# Redesigning a minibinder for a type III secretion chaperone

The target is a type III secretion system chaperone from Hydrogenophaga, and the sequence here may be just one domain of it. The site spans several β-strands and the loops and helices around them, mixing hydrophobic side chains with many charged ones.

Target sequence: MEKPMNTDDVIQAIATAMGVPELRLDEHGCARLRVDDRLDVNFEASGSSHLLHVYCTLGPVPSADRERTFEQLLMANLFGADTGGATLAIDAEFNEVVLCTDVGNHGWTNELIMSRLQRFIDAAETWQERFAAPQSTAASTDPRPPAAPSFLHV

Starting minibinder, 91 residues: RRLEVITWEDILRAVAEILERFRETGDPEAALEAIFDILRVLKPRYTASLILRFIEERNPDGEFERIVRRLEEFVREQEEREERREERRRR

This is the structural model for those sequences.
Amino acid sequence: MEKPMNTDDVIQAIATAMGVPELRLDEHGCARLRVDDRLDVNFEASGSSHLLHVYCTLGPVPSADRERTFEQLLMANLFGADTGGATLAIDAEFNEVVLCTDVGNHGWTNELIMSRLQRFIDAAETWQERFAAPQSTAASTDPRPPAAPSFLHV
Amino acid sequence: RRLEVITWEDILRAVAEILERFRETGDPEAALEAIFDILRVLKPRYTASLILRFIEERNPDGEFERIVRRLEEFVREQEEREERREERRRR
């Protein structure tokens, strides 16, 4: 009988498999991983103790054609095929599109965790490209690069 | 894939750089824009509160007061939303 992995076990499995041994949950139950200088993947332990929330901001909801944007997100969510099994959602506080999923349900092996995470990252990169191009015209006076801020790199 | 863990030390170092640029430019709106860019990307709970605390500790003379007040307002708004969510769940 397999015991469910707790969130510390899940993050440790990810850290080992990705070769990033310093990845671990902080005192708030959170961790952050930057991928290819373009994605910031957030990990957050759930209050239920067995799920690790994994999420990534993809970009702002465009001010034009919001209804069409929402339709595209809903269509992409159908059966998870275009989202790597994750969910496209809206963060209303910042008016942003977020890709999110949970990891660490009962019966997860390290191989399943890594497969889910790899598919998540691939989907996040694909969707980020869709929101990055060519939305910068509305914010052309913004001096920062699109997508993810570079404040953590020189 | 290139992978980099982002720590609180990294986040706070970025905030310190924003404050240094503010000392050079005197532009609180540019500083706030940069801080909110951090908050948009790094969403785990407590990020805004920890950044606010970091800046308050470095504000004995009031030079960052415009920035502090705006972040205080943001943190208060977050706390109020969370309190209302908890109240609705208890009904």

Every structure and outcome here is a computational prediction, with nothing measured in a lab. In each round, a script makes substitutions in the best design so far, which we call the baseline.

## Round 1: R1→E/L3→Q/E33→D

Binder R1 forms salt bridges with target D122 and E125, while L3 nestles among target M18, V20, L33 and V35. Binder E33 has no consistent partner. Given these substitutions, the model expects diminished binding, so they are dropped.

E1 only grazes target D36, Q3 loses target V20, and binder K43 loses its bridge to target E96. Reversing a charge near acids and putting an amide in a hydrophobic patch could both contribute.

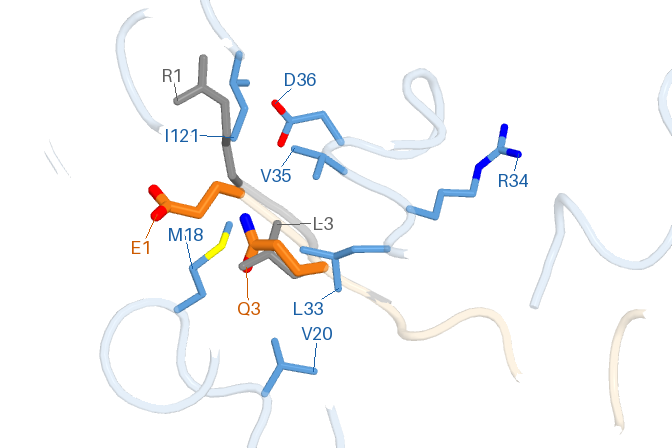
L3→Q and R1→E near target M18, V20, L33, V35 and D36, with old side chains gray, new ones orange and target residues blue. Each close-up shows one of several predicted models, with close polar atoms joined by dashes; the text follows the consensus of the predictions, so the two can differ.

## Round 2: L42→Y

Binder L42 sits in a loop against target R32 and D40. The predicted outcome of L42→Y for engagement of the target is an improvement, making this the new baseline.

Tyrosine keeps that packing and adds hydrogen bonds to target R34 and D40. A ring tipped with a hydroxyl probably suits this charged surface better than plain hydrocarbon.

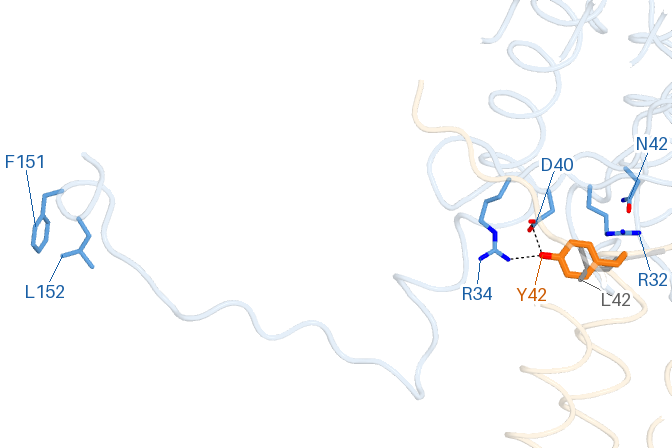
L42→Y beside target R32, R34 and D40.

## Round 3: L3→I

L3, on the binder's strand, lies in the target's M18, V20, L33 and V35 patch. Judged against the baseline, the L3→I variant's modelled hold is neither firmer nor looser, and leucine stays.

Isoleucine meets the same residues, suggesting that the patch accepts either hydrophobic shape.

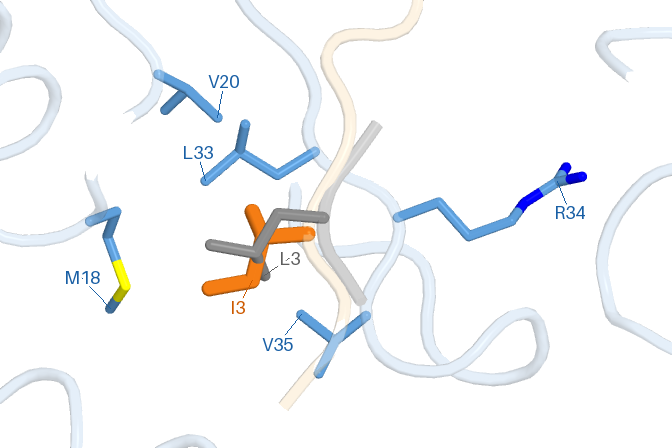
L3→I among target M18, V20, L33 and V35.

## Round 4: R81→T

R81, in the binder's fourth helix, forms a salt bridge with target E93. With R81→T, the model expects essentially unaltered binding, and the baseline stands.

Threonine makes no lasting contact, so this bridge appears to contribute little.

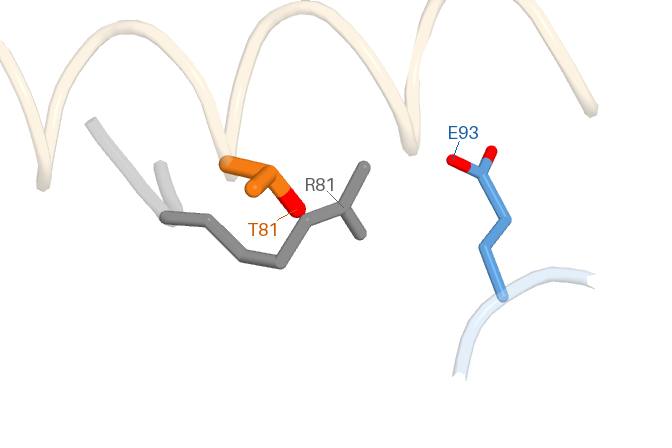
R81→T near target E93.

## Round 5: V5→N/Y42→N/K43→W

Binder V5 touches target E22 and L23, and Y42 engages target R32, R34 and D40. Binder K43 rests on target Y55 and pairs with D91 and E96. The computed outcome for engagement is a large loss, and the variant is discarded.

N5 keeps its neighbours and bonds to the backbone of target E22. Asparagine at binder position 42 reaches only target R32, while W43 lies against target Y55, D91 and F94 without salt bridges. Lost polar contacts at 42 and 43 are likely causes, though their effects cannot be separated.

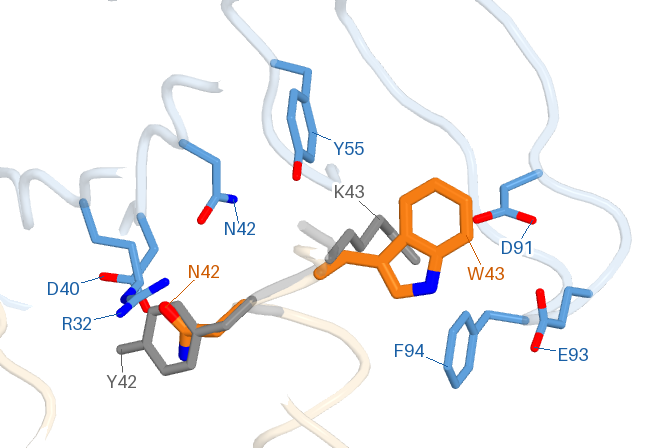
K43→W and Y42→N with target R32, D40, Y55, D91 and F94.

## Round 6: Y46→G

Y46, in the binder's third helix, leans on target H28. Compared with the baseline, the Y46→G variant's predicted hold is about the same, so tyrosine remains.

Glycine gives up the contact, which suggests that the ring adds little here.

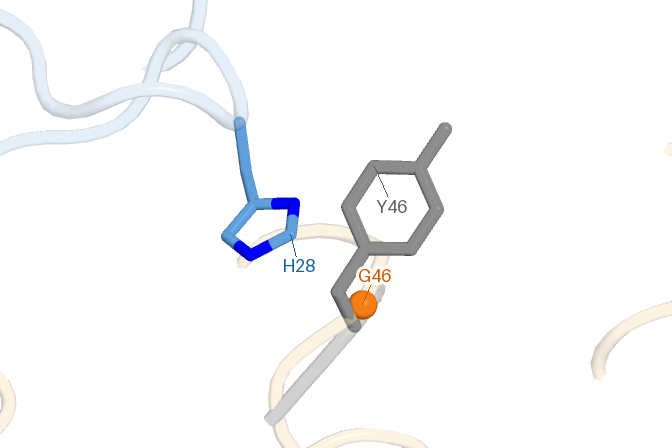
Y46→G beside target H28.

## Round 7: P44→H

Binder loop residue P44 touches target C30. Given P44→H, the model expects improved binding, and histidine joins the baseline.

H44 keeps that contact, reaches target E44 and hydrogen-bonds to the backbone of target H28. The binder's backbone also gains bonds to target Y55 and T57. A polar ring may help, as may removing proline, which restricts the backbone and lacks an amide hydrogen.

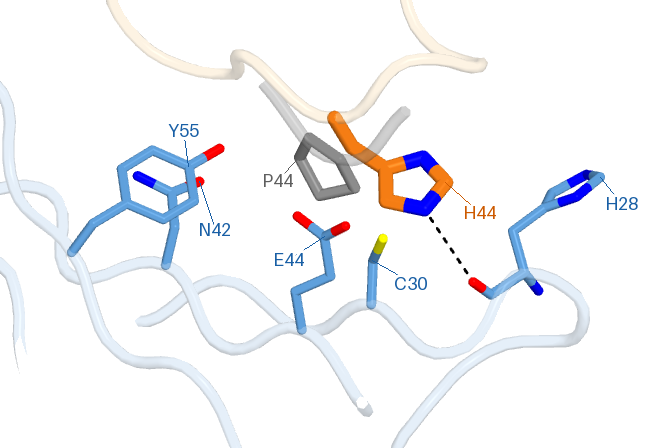
P44→H with target H28, C30, E44 and Y55.

## Round 8: R13→K

R13, in the binder's first helix, has no persistent target contact. The predicted outcome of R13→K is no real change in engagement, and it is not kept.

Lysine also finds no partner, consistent with a position outside the working interface.

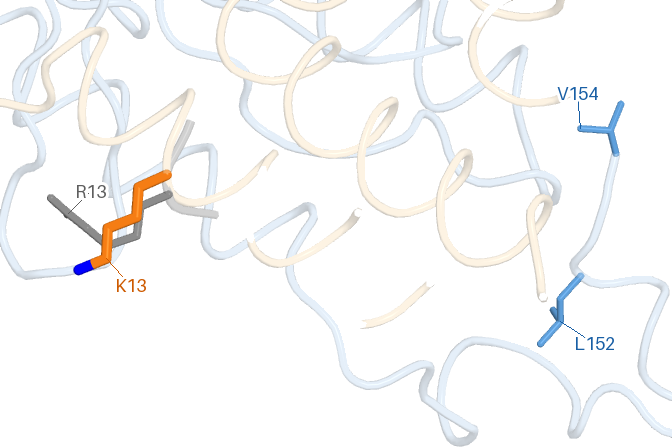
R13→K with target L152 and V154.

## Round 9: R2→N

Binder R2 bonds through its backbone to target D36 and forms a salt bridge with D37. Against the baseline, the R2→N variant's modelled grip is neither tighter nor looser, so arginine stays.

Asparagine loses the bridge but preserves the backbone bonds, which are probably what matters here.

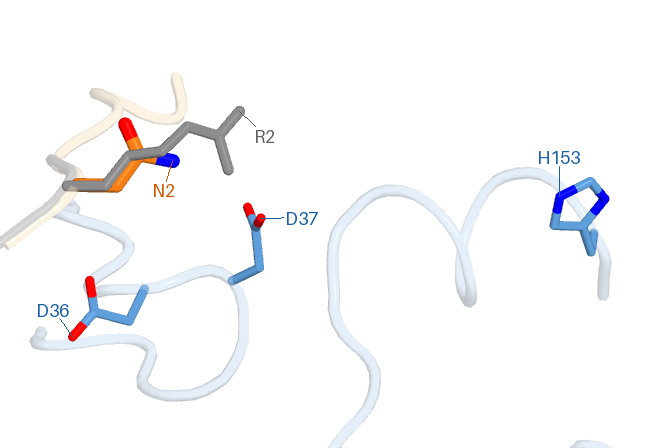
R2→N beside target D36 and D37.

## Round 10: E17→R/R45→P/E63→V

Binder E17, in the first helix, brushes target F151 and V154. Binder R45, in the third helix, and loop residue E63 have no stable partners. With this trio, the model expects improved binding, and all three are carried forward.

None of the new residues holds a target contact. The binder shifts, its W8 settling against target C30 and R32 while its H44 loses the backbone bond to target Y55. These contacts neither clearly explain the gain nor single out a substitution.

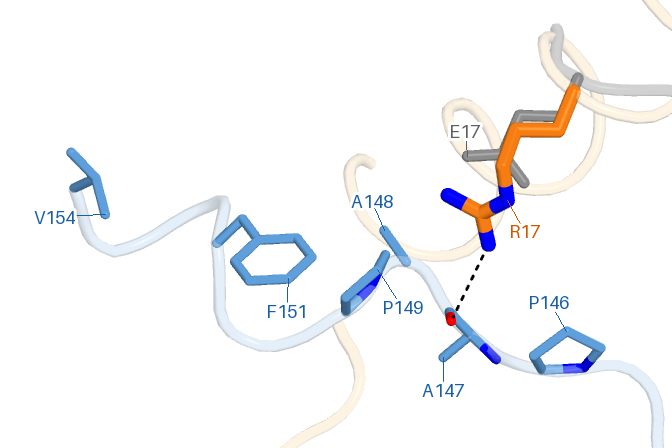
E17→R with target P149, F151 and V154.

## Round 11: R17→F/I38→F/R40→I

Binder R17 and I38 lack regular contacts. R40, in the binder's second helix, lies against target F94, pairs with E96 and bonds through its backbone to T57. The computed outcome for engagement is little change, leaving the baseline in place.

F17 finds no partner, and F38 skims target P145 and P146. I40 keeps the packing and backbone bond, although binder positions 40 and 43 lose their bridges to target E96. Pairing with that acid may be dispensable.

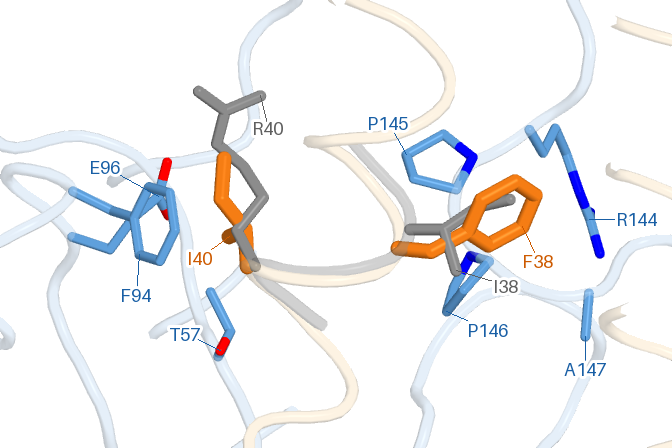
R40→I and I38→F with target T57, F94, E96, P145 and P146.

## Round 12: Y42→S/Y46→F/R81→Q

Binder Y42 engages target R32, R34 and D40, Y46 touches target H28, and R81 pairs with target E93. Judged against the baseline, this variant's predicted hold is far looser, and it is set aside.

S42 only hydrogen-bonds to target R32, F46 still touches target H28, and Q81 loses contact. Since positions 46 and 81 tolerate changes in earlier rounds, serine is the main suspect: its hydroxyl probably cannot reach where tyrosine's does.

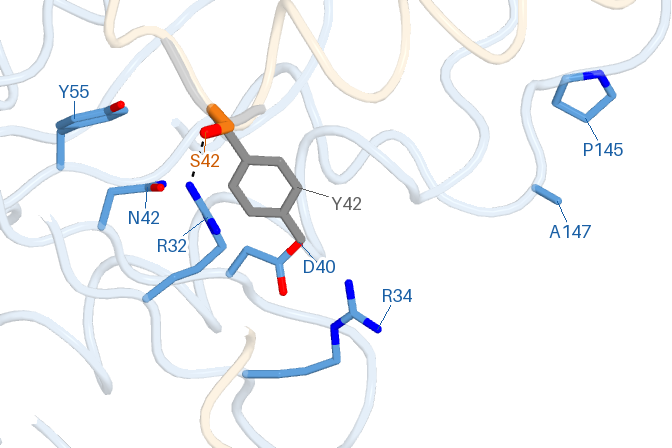
Y42→S near target R32, R34 and D40.

## Round 13: R2→K/E9→I/K43→H

Binder R2 bonds to target D36, E9 has no regular partner, and K43 bridges to target D91 and E96. Given these substitutions, the model expects weaker binding, so none is kept.

K2 adds a bridge to target D37, and I9 stays unengaged. H43 contacts target Y55, T57 and F94 and hydrogen-bonds to D91, but forms no salt bridges. Mostly neutral histidine is plausibly a poor replacement for lysine beside these acids.

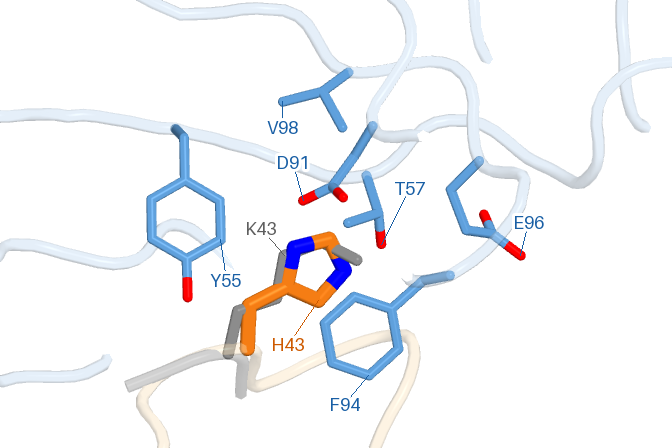
K43→H among target Y55, T57, D91, F94 and E96.

## Round 14: F36→A

F36, in the binder's second helix, rests against target F94. The predicted effect of F36→A on engagement is negligible, and phenylalanine stays.

The binder repositions, bringing its A36 and L32 against target F151. That may offset the lost ring contact, or the contact may simply matter little.

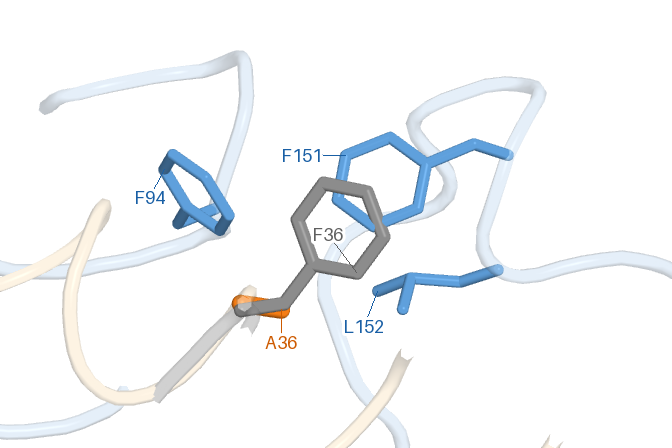
F36→A with target F94, F151 and L152.

## Round 15: V5→Q/D10→M/Y42→W

Binder V5 touches target E22 and L23, D10 has no stable contact, and Y42 hydrogen-bonds to target R34 and D40. Next to the baseline, this variant's modelled hold is much looser, and it is rejected.

Q5 adds a bond to the backbone of target L23, while M10 remains unengaged. W42 lies against target R32, D40, N42 and L152 without tyrosine's hydrogen bonds, and the binder moves. Bulk seems unable to replace those bonds, though the other substitutions may share the blame.

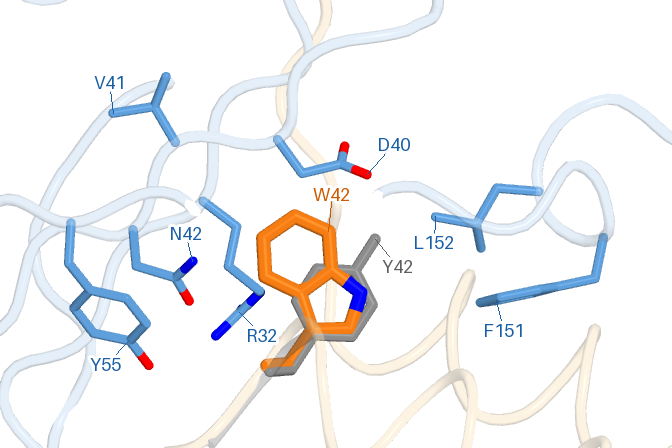
Y42→W with target R32, D40, N42 and L152.

## Round 16: R1→V/A34→M/K43→F

Binder R1 pairs with target D122 and E125, K43 pairs with target D91 and E96, and binder A34 has no consistent partner. With these substitutions, the model expects greatly diminished binding, and the baseline stands.

V1 only brushes target V35 and D36, and M34 finds no partner. In a shifted complex, F43 meets target Y55, T57, F94 and V98. Removing positive charge from both acidic patches probably outweighs the new packing.

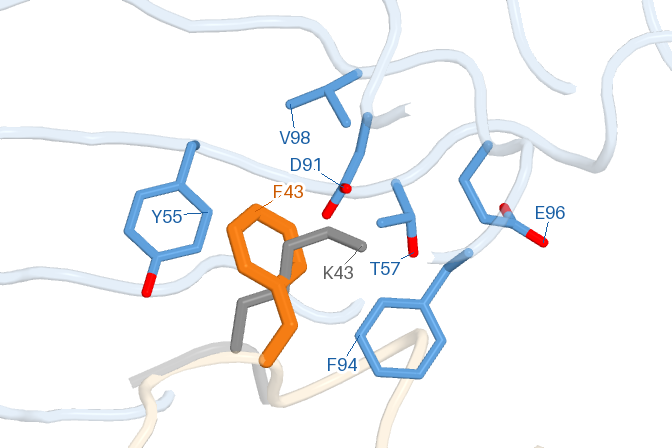
K43→F among target Y55, T57, D91, F94, E96 and V98.

## What this target wants

The best design is the round 10 baseline, which carries E17→R/L42→Y/P44→H/R45→P/E63→V. It is predicted to bind far better than the start, with a confidently modelled interface.

Final sequence: RRLEVITWEDILRAVARILERFRETGDPEAALEAIFDILRVYKHPYTASLILRFIEERNPDGVFERIVRRLEEFVREQEEREERREERRRR

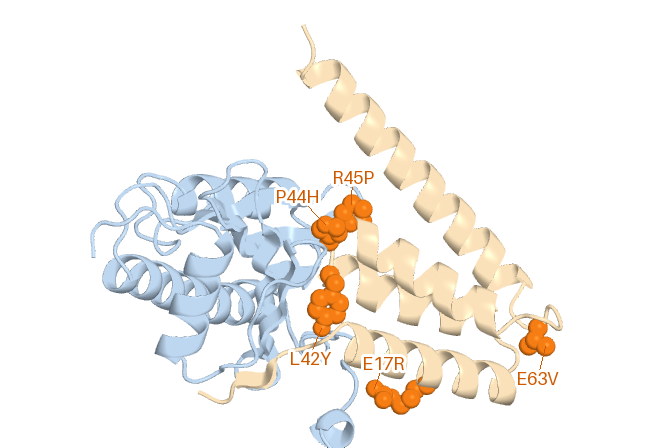
The final complex, with the target pale blue, the binder pale orange and side chains that differ from the start as orange spheres.

The predictions favor a binder whose N-terminal segment pairs backbone to backbone with target R32, R34 and D36, with leucine or isoleucine at position 3 covering the hydrophobic patch. In the binder's loop, the clearest preferences are tyrosine at 42, bonding to target R34 and D40, and histidine over proline at 44, beside target C30 and E44.

They also appear to favor arginine at binder position 1, facing target D122 and E125, and lysine at 43, facing target D91, although that evidence comes from combined substitutions. Likewise, E17→R/R45→P/E63→V is supported only as a set. Binder positions 2, 13, 36, 46 and 81 each tolerate the single substitution tried.

The changes to avoid are those found in the variants predicted to bind worse: removing the positive charge at binder position 1 or 43, making position 3 polar, or trading Y42 for a shorter polar side chain or a larger ring without its hydroxyl.